# Designing an antibody Fv against the bacterial molybdopterin synthase sulfur carrier subunit

Target: MAVAIAVRVRLFARLREVAGTETEALRVPPGSTLAEVYDTLCGKHPALPHRESVRSALNQEFADWSATVAEGDEVAFIPPVSGGLRCATT

Starting Fv, numbered sequentially along each chain: VH: EVQLVESGGGLVQPGRSLTLSCGASGFTVSVHAMHWVRQAPGKGLEWVSGIYKYSDRAGYADSVKGRFIISRDNAKNSLYLHMRSLTAEDTALYYCAKIVLIGPPADRDGDYWGQGTLVTVSS VL: QSVLTQPPSVSAAPGQKVAISCSGSTSDDDFVLVSWYQQFPGTAPKLLLYDNDKRLSGIPDRFSGSKSGTSATLGITGLQTGDEAVYFCSTIDFTREQELFGGGTKLTVL

Backbone model:
């Protein structure tokens, strides 16, 4: 079995409030996308907004949801100013 | 040493097209998000366009959407801005930049900016 | 298009201190991430502070940042003639995935 990779997740504004933490360490399968990282986070924090209303960054730069993560990457999720739909199971 | 060098600016008439180039050295443009930012004379900075890291997906400011196209050539380690349908409001110094949008907590590599290339749109 | 509002100029004597304000639009934006840039004549902007109050490595601690509501402030103490420059604030418009800049504040050290 492939060994899971570690990423650090930074959460801002409303996402930080909903999750109850500014940072979270996640272990995800090798080759995971930003979308899959967020979906993993939604499994832990079901009150997070649906990722359609969230922006993602990889190592301090905006990145598409299809971008893959690597061991030791920093991932950031930033909500819209106004509300959106809550996380669905996806 | 990181260096960004813009070129291709000049005096153009309204309605015409112009392509700006940005040569990069000291880092690889294909693995970073890259940006064009402009500064009109006596005004502040305006973000124009950005191209995503690891992909050709790009975003544009509303003022240029549909008229400007950002691209990069990984073999030449270069960034481009193709500008169409220019108006006087596009007159500015255009910077090529690698911008850190979400701060680097421990890295001295903050932003990298070129010196800019001047575009003047005048009849 | 949203623009961040800064005073056009401020001045003070060497050794004194100044505060440069930056305020957002009256929309629902909260100034989640504010950055400050320094620009000398004929040069590109240079990042000073990020994440509201964090200094980039190598920036002296006489440069400080703060944020309250829709307003942010760059503080500079112990002014030196070499601090004479234009200072810009910036933030991220998360809804539009765009960076917003202020109009700049010219600091004169008399």
């Amino acid at each position: 079995m492939a060994v899971a990779i570690a990423v650090r997740v930074r959460l801002f504004a409303r996402l930080r409030e909903v999750a109850g933490t500014e940072t979270e360490a996640l272990r995800v399968p090798p080759g995971s996308t930003l979308a899959e990282v967020y979906d993993t986070l939604c499994g832990k924090h079901p009150a997070l907004p649906h990722r359609e209303s969230v922006r993602s960054a990889l190592n301090q730069e905006f990145a598409d949801w299809s971008a893959t993560v690597a061991e030791g990457d920093e991932v950031a999720f930033i909500p819209p100013v106004s509300g959106g739909l809550r996380c669905a199971t996806t | 040493e990181v260096q960004l060098v813009e070129s291709g600016g000049g005096l153009v008439q309204p309605g015409r097209s112009l392509t700006l180039s940005c040569g990069a050295s000291g880092f690889t443009v294909s693995v970073h998000a890259m940006h064009w930012v402009r500064q009109a004379p006596g005004k502040g900075l305006e973000w124009v366009s950005g191209i995503y890291k690891y992909s050709d997906r790009a975003g544009y400011a509303d003022s240029v959407k549909g008229r400007f196209i950002i691209s990069r050539d990984n073999a030449k380690n270069s960034l481009y801005l193709h500008m169409r349908s220019l108006t006087a409001e596009d007159t500015a110094l255009y910077y090529c930049a690698k911008i850190v949008l979400i701060g680097p907590p421990a890295d001295r590599d903050g932003d990298y900016w070129g010196q800019g290339t001047l575009v003047t749109v005048s009849s | 298009q949203s623009v961040l509002t800064q005073p056009p100029s401020v001045s003070a004597a060497p050794g004194q201190k100044v505060a440069i304000s930056c305020s957002g639009s009256t929309s629902d934006d909260d100034f989640v991430l504010v950055s400050w840039y320094q620009q000398f004549p004929g040069t590109a902007p240079k990042l000073l502070l990020y994440d509201n109050d964090k200094r980039l490595s190598g920036i002296p601690d006489r440069f400080s940042g703060s944020k309250s509501g829709t307003s942010a402030t760059l503080g500079i103490t112990g002014l030196q003639t070499g601090d004479e420059a234009v200072y810009f604030c910036s933030t991220i418009d998360f809804t539009r995935e765009q960076e917003l800049f202020g109009g700049g504040t010219k600091l004169t050290v008399l």

All structures and outcomes here are computational predictions, not measurements.

## CDR-L2 and CDR-L3

Q: VL D51G replaces a CDR-L2 aspartate whose contacts are unknown, since the starting design has no reliable pose. True or false: it is predicted to favor binding over this reference.

A: False; it is predicted to disfavor binding. The pose stays uncertain, so contacts cannot explain why.

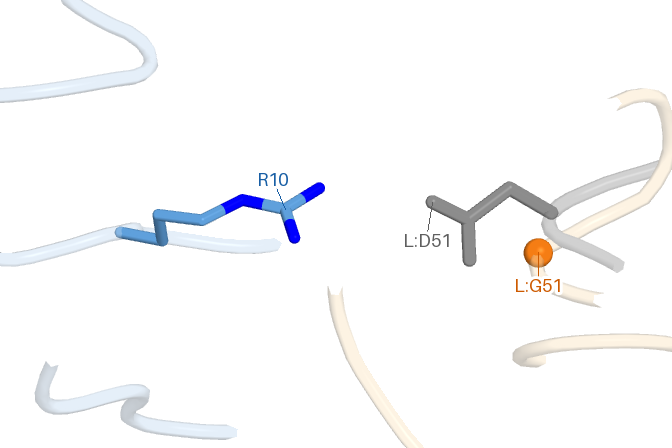
VL D51G with target Arg10 (old side chain gray, new orange, target blue). Only one of the repeated predictions is pictured each time, with dashes for its possible hydrogen bonds; some don't hold up in repeat predictions, and the text doesn't count them.

Q: VL F94V changes a CDR-L3 phenylalanine, also without known contacts. Should we expect binding to hold or change?

A: Expect a change for the better, making this the reference. A pose emerges with Val94 against target Arg55, perhaps because a smaller side chain fits more easily.

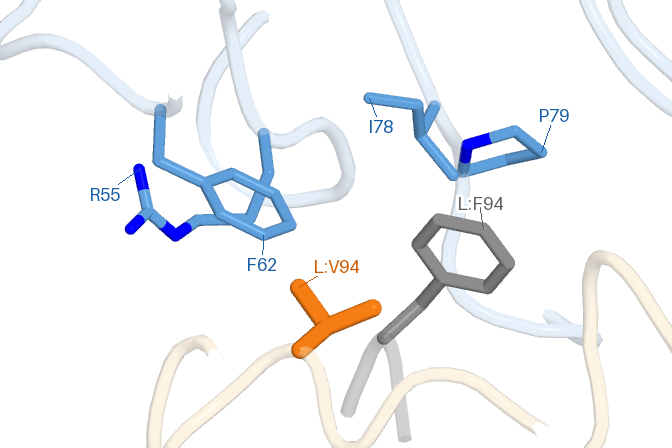
VL F94V with target Arg55, Phe62, Ile78 and Pro79.

Q: VL V94H replaces that valine beside target Arg55. Can this variant out-bind the reference in the model?

A: No, it ties, and valine stays. His94 instead meets target Ile78 and Pro80 and hydrogen-bonds to the Pro79 backbone, apparently an even trade.

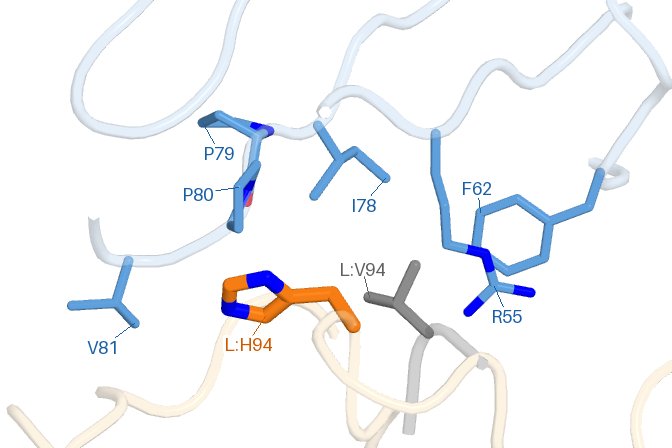
VL V94H with target Arg55, Phe62 and Ile78 through Val81.

## CDR-L1 and the VH loops

Q: In the reference, VH Ala33 touches target Glu61, VL Leu33 touches target Phe12, and VH Arg57 has no stable partner. Claim: VH A33G+R57T with VL L33R is a better predicted binder. Agree or disagree?

A: Disagree; it is predicted to bind worse, and the pose becomes unreliable. Placing a charge against Phe12 could be costly, but no substitution is tested alone.

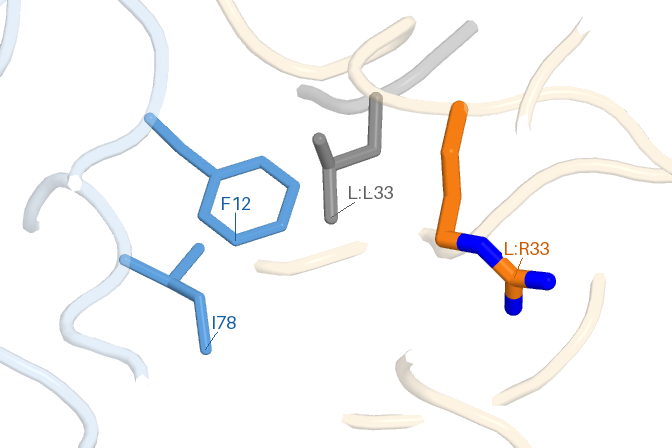
VL L33R with target Phe12 and Ile78.

Q: VH R57M with VL D29V+E97Y replaces the unpartnered arginine, an aspartate against target Val81, and a glutamate salt-bridged to target Arg55. True or false: this favors predicted binding.

A: False; predicted binding is about the same, so the reference stands. Met57 and Val29 make no lasting contact. Tyr97 hydrogen-bonds to target Arg55 and meets Phe62, possibly offsetting the lost salt bridge.

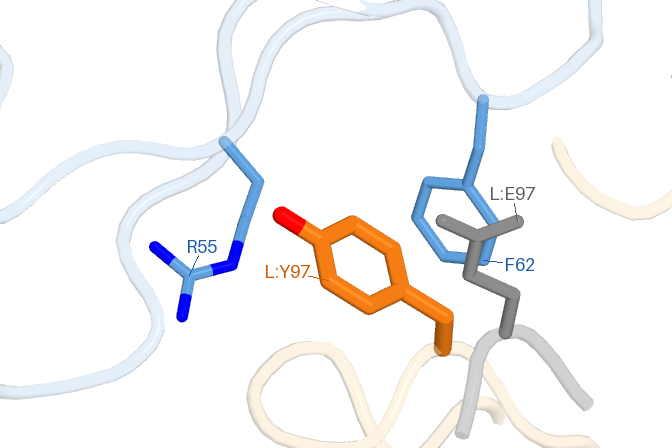
VL E97Y with target Arg55 and Phe62.

Q: VH G103P with VL L33I changes a glycine grazing target Arg10 and the leucine on target Phe12. Should we expect binding to hold or change?

A: Expect an improvement, and both carry forward. Ile33 reaches target Ile78 as well as Phe12. Pro103 has no stable partner, but VH residues 100 to 102 gain contacts. Better hydrophobic fit, a stiffer CDR-H3, or both may be responsible.

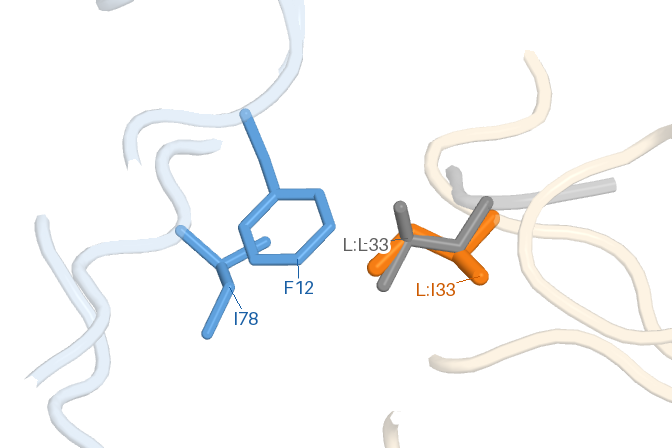
VL L33I with target Phe12 and Ile78.

Q: VL F31D replaces a phenylalanine that only brushes target Val81. Can it out-bind the reference in the model?

A: No, it falls far short and loses any reliable pose. So faint a contact hardly explains this; Phe31 may support the shape of CDR-L1.

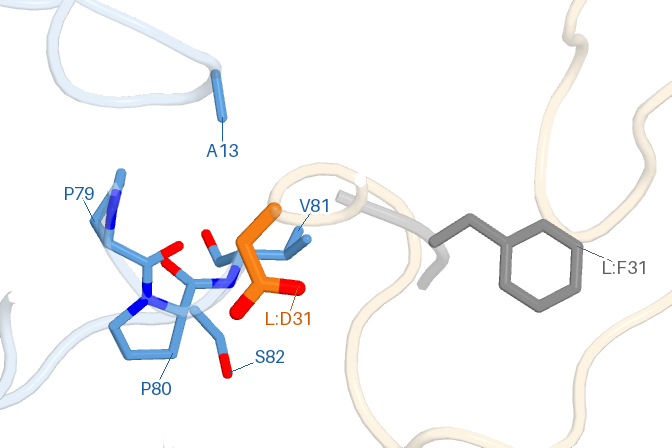
VL F31D, laid onto the earlier pose, with target Ala13 and Pro79 through Ser82.

Q: VH Val31 grazes target Glu61, VH Tyr52 hydrogen-bonds to target Arg55 and rests on Phe62 and Ala63, and VL Asp29 hydrogen-bonds to target Ser82. Claim: VH V31R+Y52F with VL D29T improves predicted binding. Agree or disagree?

A: Disagree; predicted binding is worse. Phe52 keeps the packing, while Arg31 and Thr29 only skim the target. The hydrogen bonds to Arg55 and Ser82 disappear, which may explain the drop.

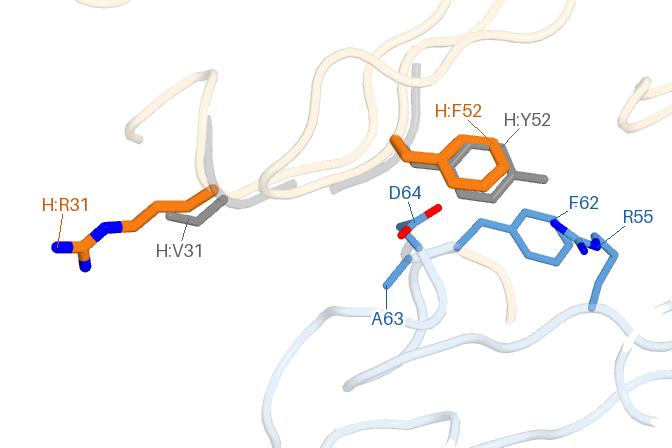
VH V31R+Y52F with target Arg55, Phe62, Ala63 and Asp64.

## CDR-H3 and its neighbors

Q: VH A33I+P104S with VL N52D changes an alanine whose backbone bonds to target Glu61, plus two residues without stable partners. True or false: this favors predicted binding.

A: True, and it becomes the reference. Ile33 lies against target Glu61, Ser104 touches Gln60 and hydrogen-bonds to Glu74, and Asp52 just reaches Arg16. The pose also shifts, so credit is hard to assign.

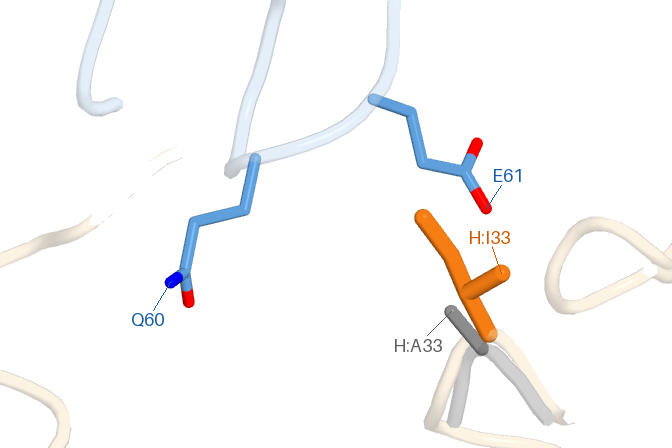
VH A33I with target Gln60 and Glu61, the old binder laid onto the new pose.

Q: VH V29F+I102L changes an unpartnered valine and an isoleucine nestled among target Phe12, Gln60, Glu61, Phe62 and Ile78. Should we expect binding to hold or change?

A: Expect it to hold, so the reference stays. Phe29 finds no partner. Leu102 keeps target Phe12 and Ile78, while VH Leu101 takes over packing on Gln60 and Phe62. Either aliphatic side chain seems acceptable at 102.

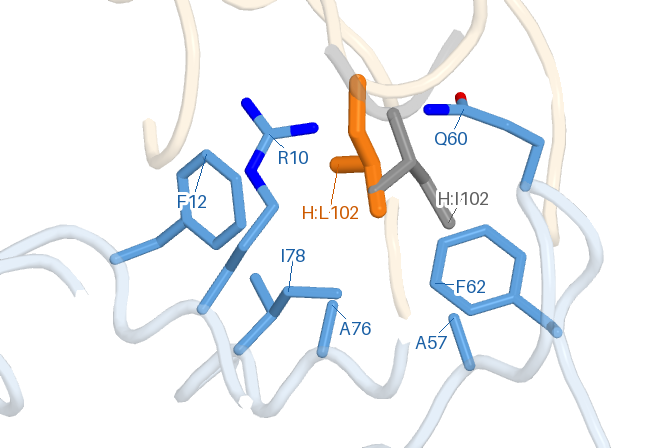
VH I102L with target Arg10, Phe12, Ala57, Gln60, Phe62, Ala76 and Ile78.

Q: VH Y52K+P105D+D107K replaces residues that touch target Glu61, touch Arg10 and graze Gln60, respectively. Can it out-bind the reference in the model?

A: Yes, it can, and all three are kept. Asp105 salt-bridges to target Arg8 and Arg10, despite sitting near acidic Glu74. Lys52 stays on Glu61 and hydrogen-bonds to the Phe62 backbone, while Lys107 has no lasting contact. Better charge matching is a plausible reason.

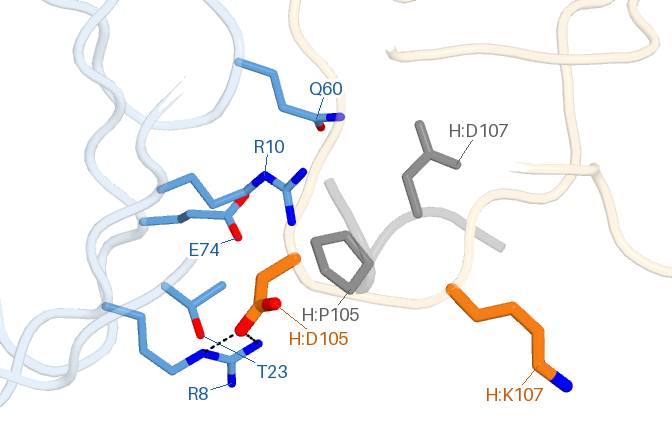
VH P105D+D107K with target Arg8, Arg10, Thr23, Gln60 and Glu74.

## CDR-H2 and the VL loops

Q: VL Asp51 now salt-bridges to target Arg10 and Arg16, touches Phe12 and lies near Glu22. Claim: VL D51G improves predicted binding in this setting. Agree or disagree?

A: Disagree; predicted binding is worse. Glycine only grazes Arg16. The salt bridges were probably worth more than any repulsion from Glu22.

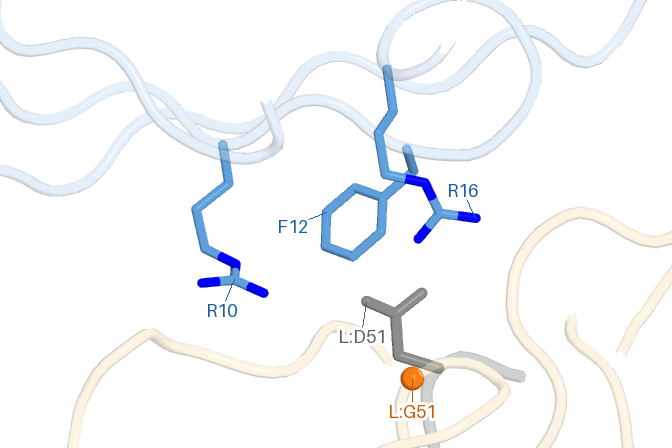
VL D51G with target Arg10, Phe12 and Arg16.

Q: VH K107D with VL V32R changes the unpartnered lysine and a valine against target Ala13, Ile78 and Pro79. True or false: this favors predicted binding.

A: False; it is predicted to disfavor binding. Asp107 hydrogen-bonds to target Gln60 and Arg32 to the Pro79 backbone, but VL Asp28 and Asp29 lose contacts at target Pro80 and Ser82. The long arginine may displace its own loop.

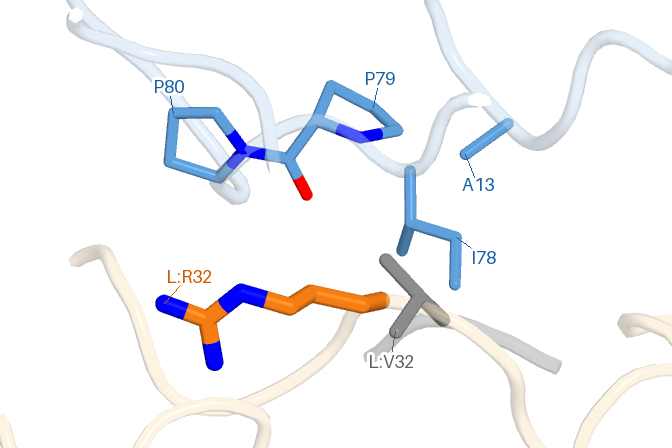
VL V32R with target Ala13, Ile78, Pro79 and Pro80.

Q: VH K52Y with VL D30E+V34I changes the lysine at target Glu61 and Phe62, plus two residues without stable partners. Should we expect binding to hold or change?

A: Expect a change for the worse. Glu30 gains a salt bridge to target Arg14, and Ile34 stays unpartnered. Tyr52 keeps Glu61 but lacks the Phe62 backbone bond. VH Arg57 takes that bond over while sitting near target Arg55, which may repel it.

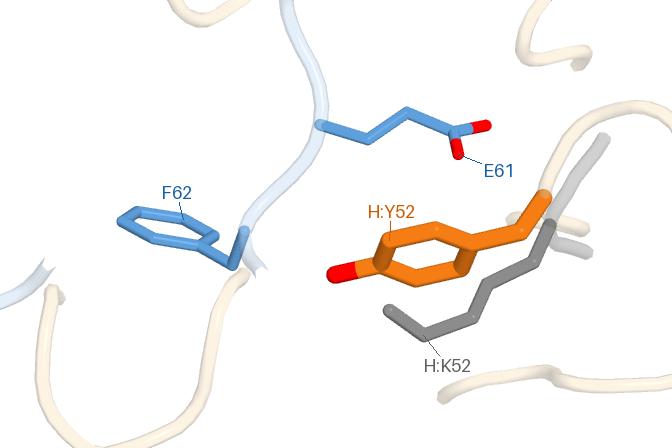
VH K52Y with target Glu61 and Phe62.

Q: VH K52Y+D105P with VL F31D replaces that lysine, the aspartate bridging target Arg8 and Arg10, and a phenylalanine now without stable contact. Can it out-bind the reference in the model?

A: No, it falls far short. Tyr52 and Pro105 keep only packing contacts. Asp31 salt-bridges to target Arg14, yet CDR-L1 loses contacts with Pro80 and Val81. That fits a structural role for Phe31, though the lost VH interactions may also matter.

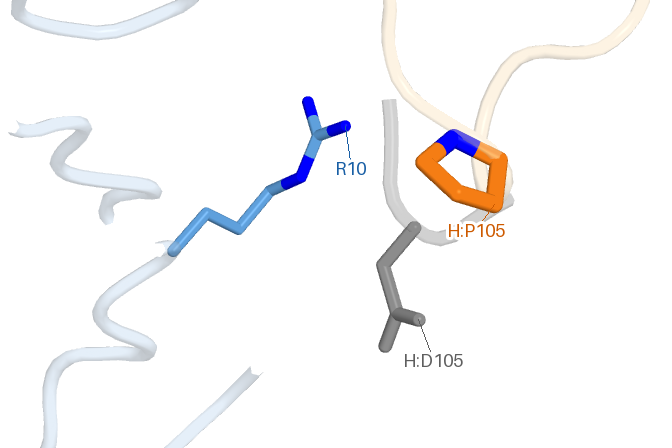
VH D105P with target Arg10, the old binder laid onto the new pose.

Q: VH K52Y with VL Q98K changes the same lysine and an unpartnered glutamine. Claim: this improves predicted binding. Agree or disagree?

A: Disagree; predicted binding is worse. Lys98 finds no partner, and CDR-L1 loses contacts at target Pro80 and Ser82. Tyr52 again lacks the Phe62 bond, with VH Arg57 near target Arg55. This recurring pattern suggests lysine suits position 52, though K52Y is never tested alone.

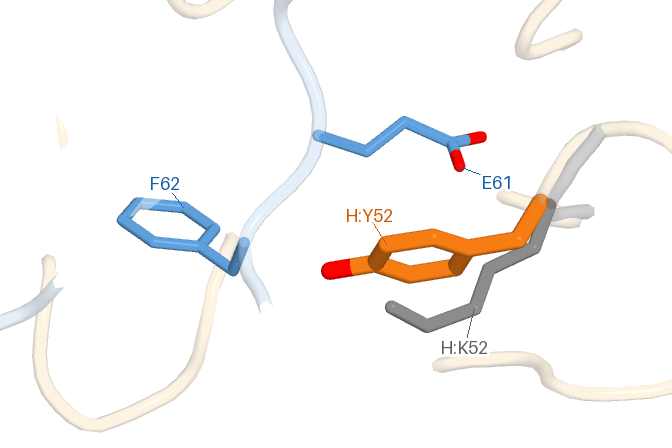
VH K52Y with target Glu61 and Phe62.

## The whole interface

The best design carries VH A33I+Y52K+G103P+P104S+P105D+D107K and VL L33I+N52D+F94V. It is predicted to bind far better than the start, with moderate confidence in the interface.

Final sequence: VH: EVQLVESGGGLVQPGRSLTLSCGASGFTVSVHIMHWVRQAPGKGLEWVSGIKKYSDRAGYADSVKGRFIISRDNAKNSLYLHMRSLTAEDTALYYCAKIVLIPSDAKRDGDYWGQGTLVTVSS VL: QSVLTQPPSVSAAPGQKVAISCSGSTSDDDFVIVSWYQQFPGTAPKLLLYDDDKRLSGIPDRFSGSKSGTSATLGITGLQTGDEAVYFCSTIDVTREQELFGGGTKLTVL

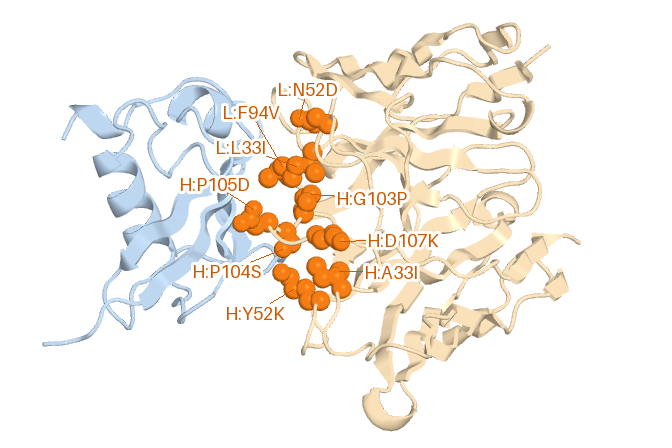
The final complex, target pale blue and binder pale orange, with changed side chains as orange spheres.

The predictions favor aliphatic side chains at VH 102 and VL 32, 33 and 94, covering the target's hydrophobic patch of Phe12, Phe62, Ile78, Pro79 and Pro80. Around it, they favor acids facing the target's arginines: VH Asp105 for Arg8 and Arg10, VL Asp51 for Arg10 and Arg16, and VL Asp52 for Arg16. VL Glu97 pairs with Arg55, though a variant with tyrosine there ties.

At target Glu61, the favored design places VH Ile33, Lys52 and Lys53, with the lysines hydrogen-bonding to the nearby target backbone. VL Asp29 holds target Pro80 through Ser82.

The predictions argue against removing VL Asp51 or swapping VL Phe31 for aspartate. More tentatively, they disfavor arginine at VL 32 or 33 and a return to tyrosine at VH 52.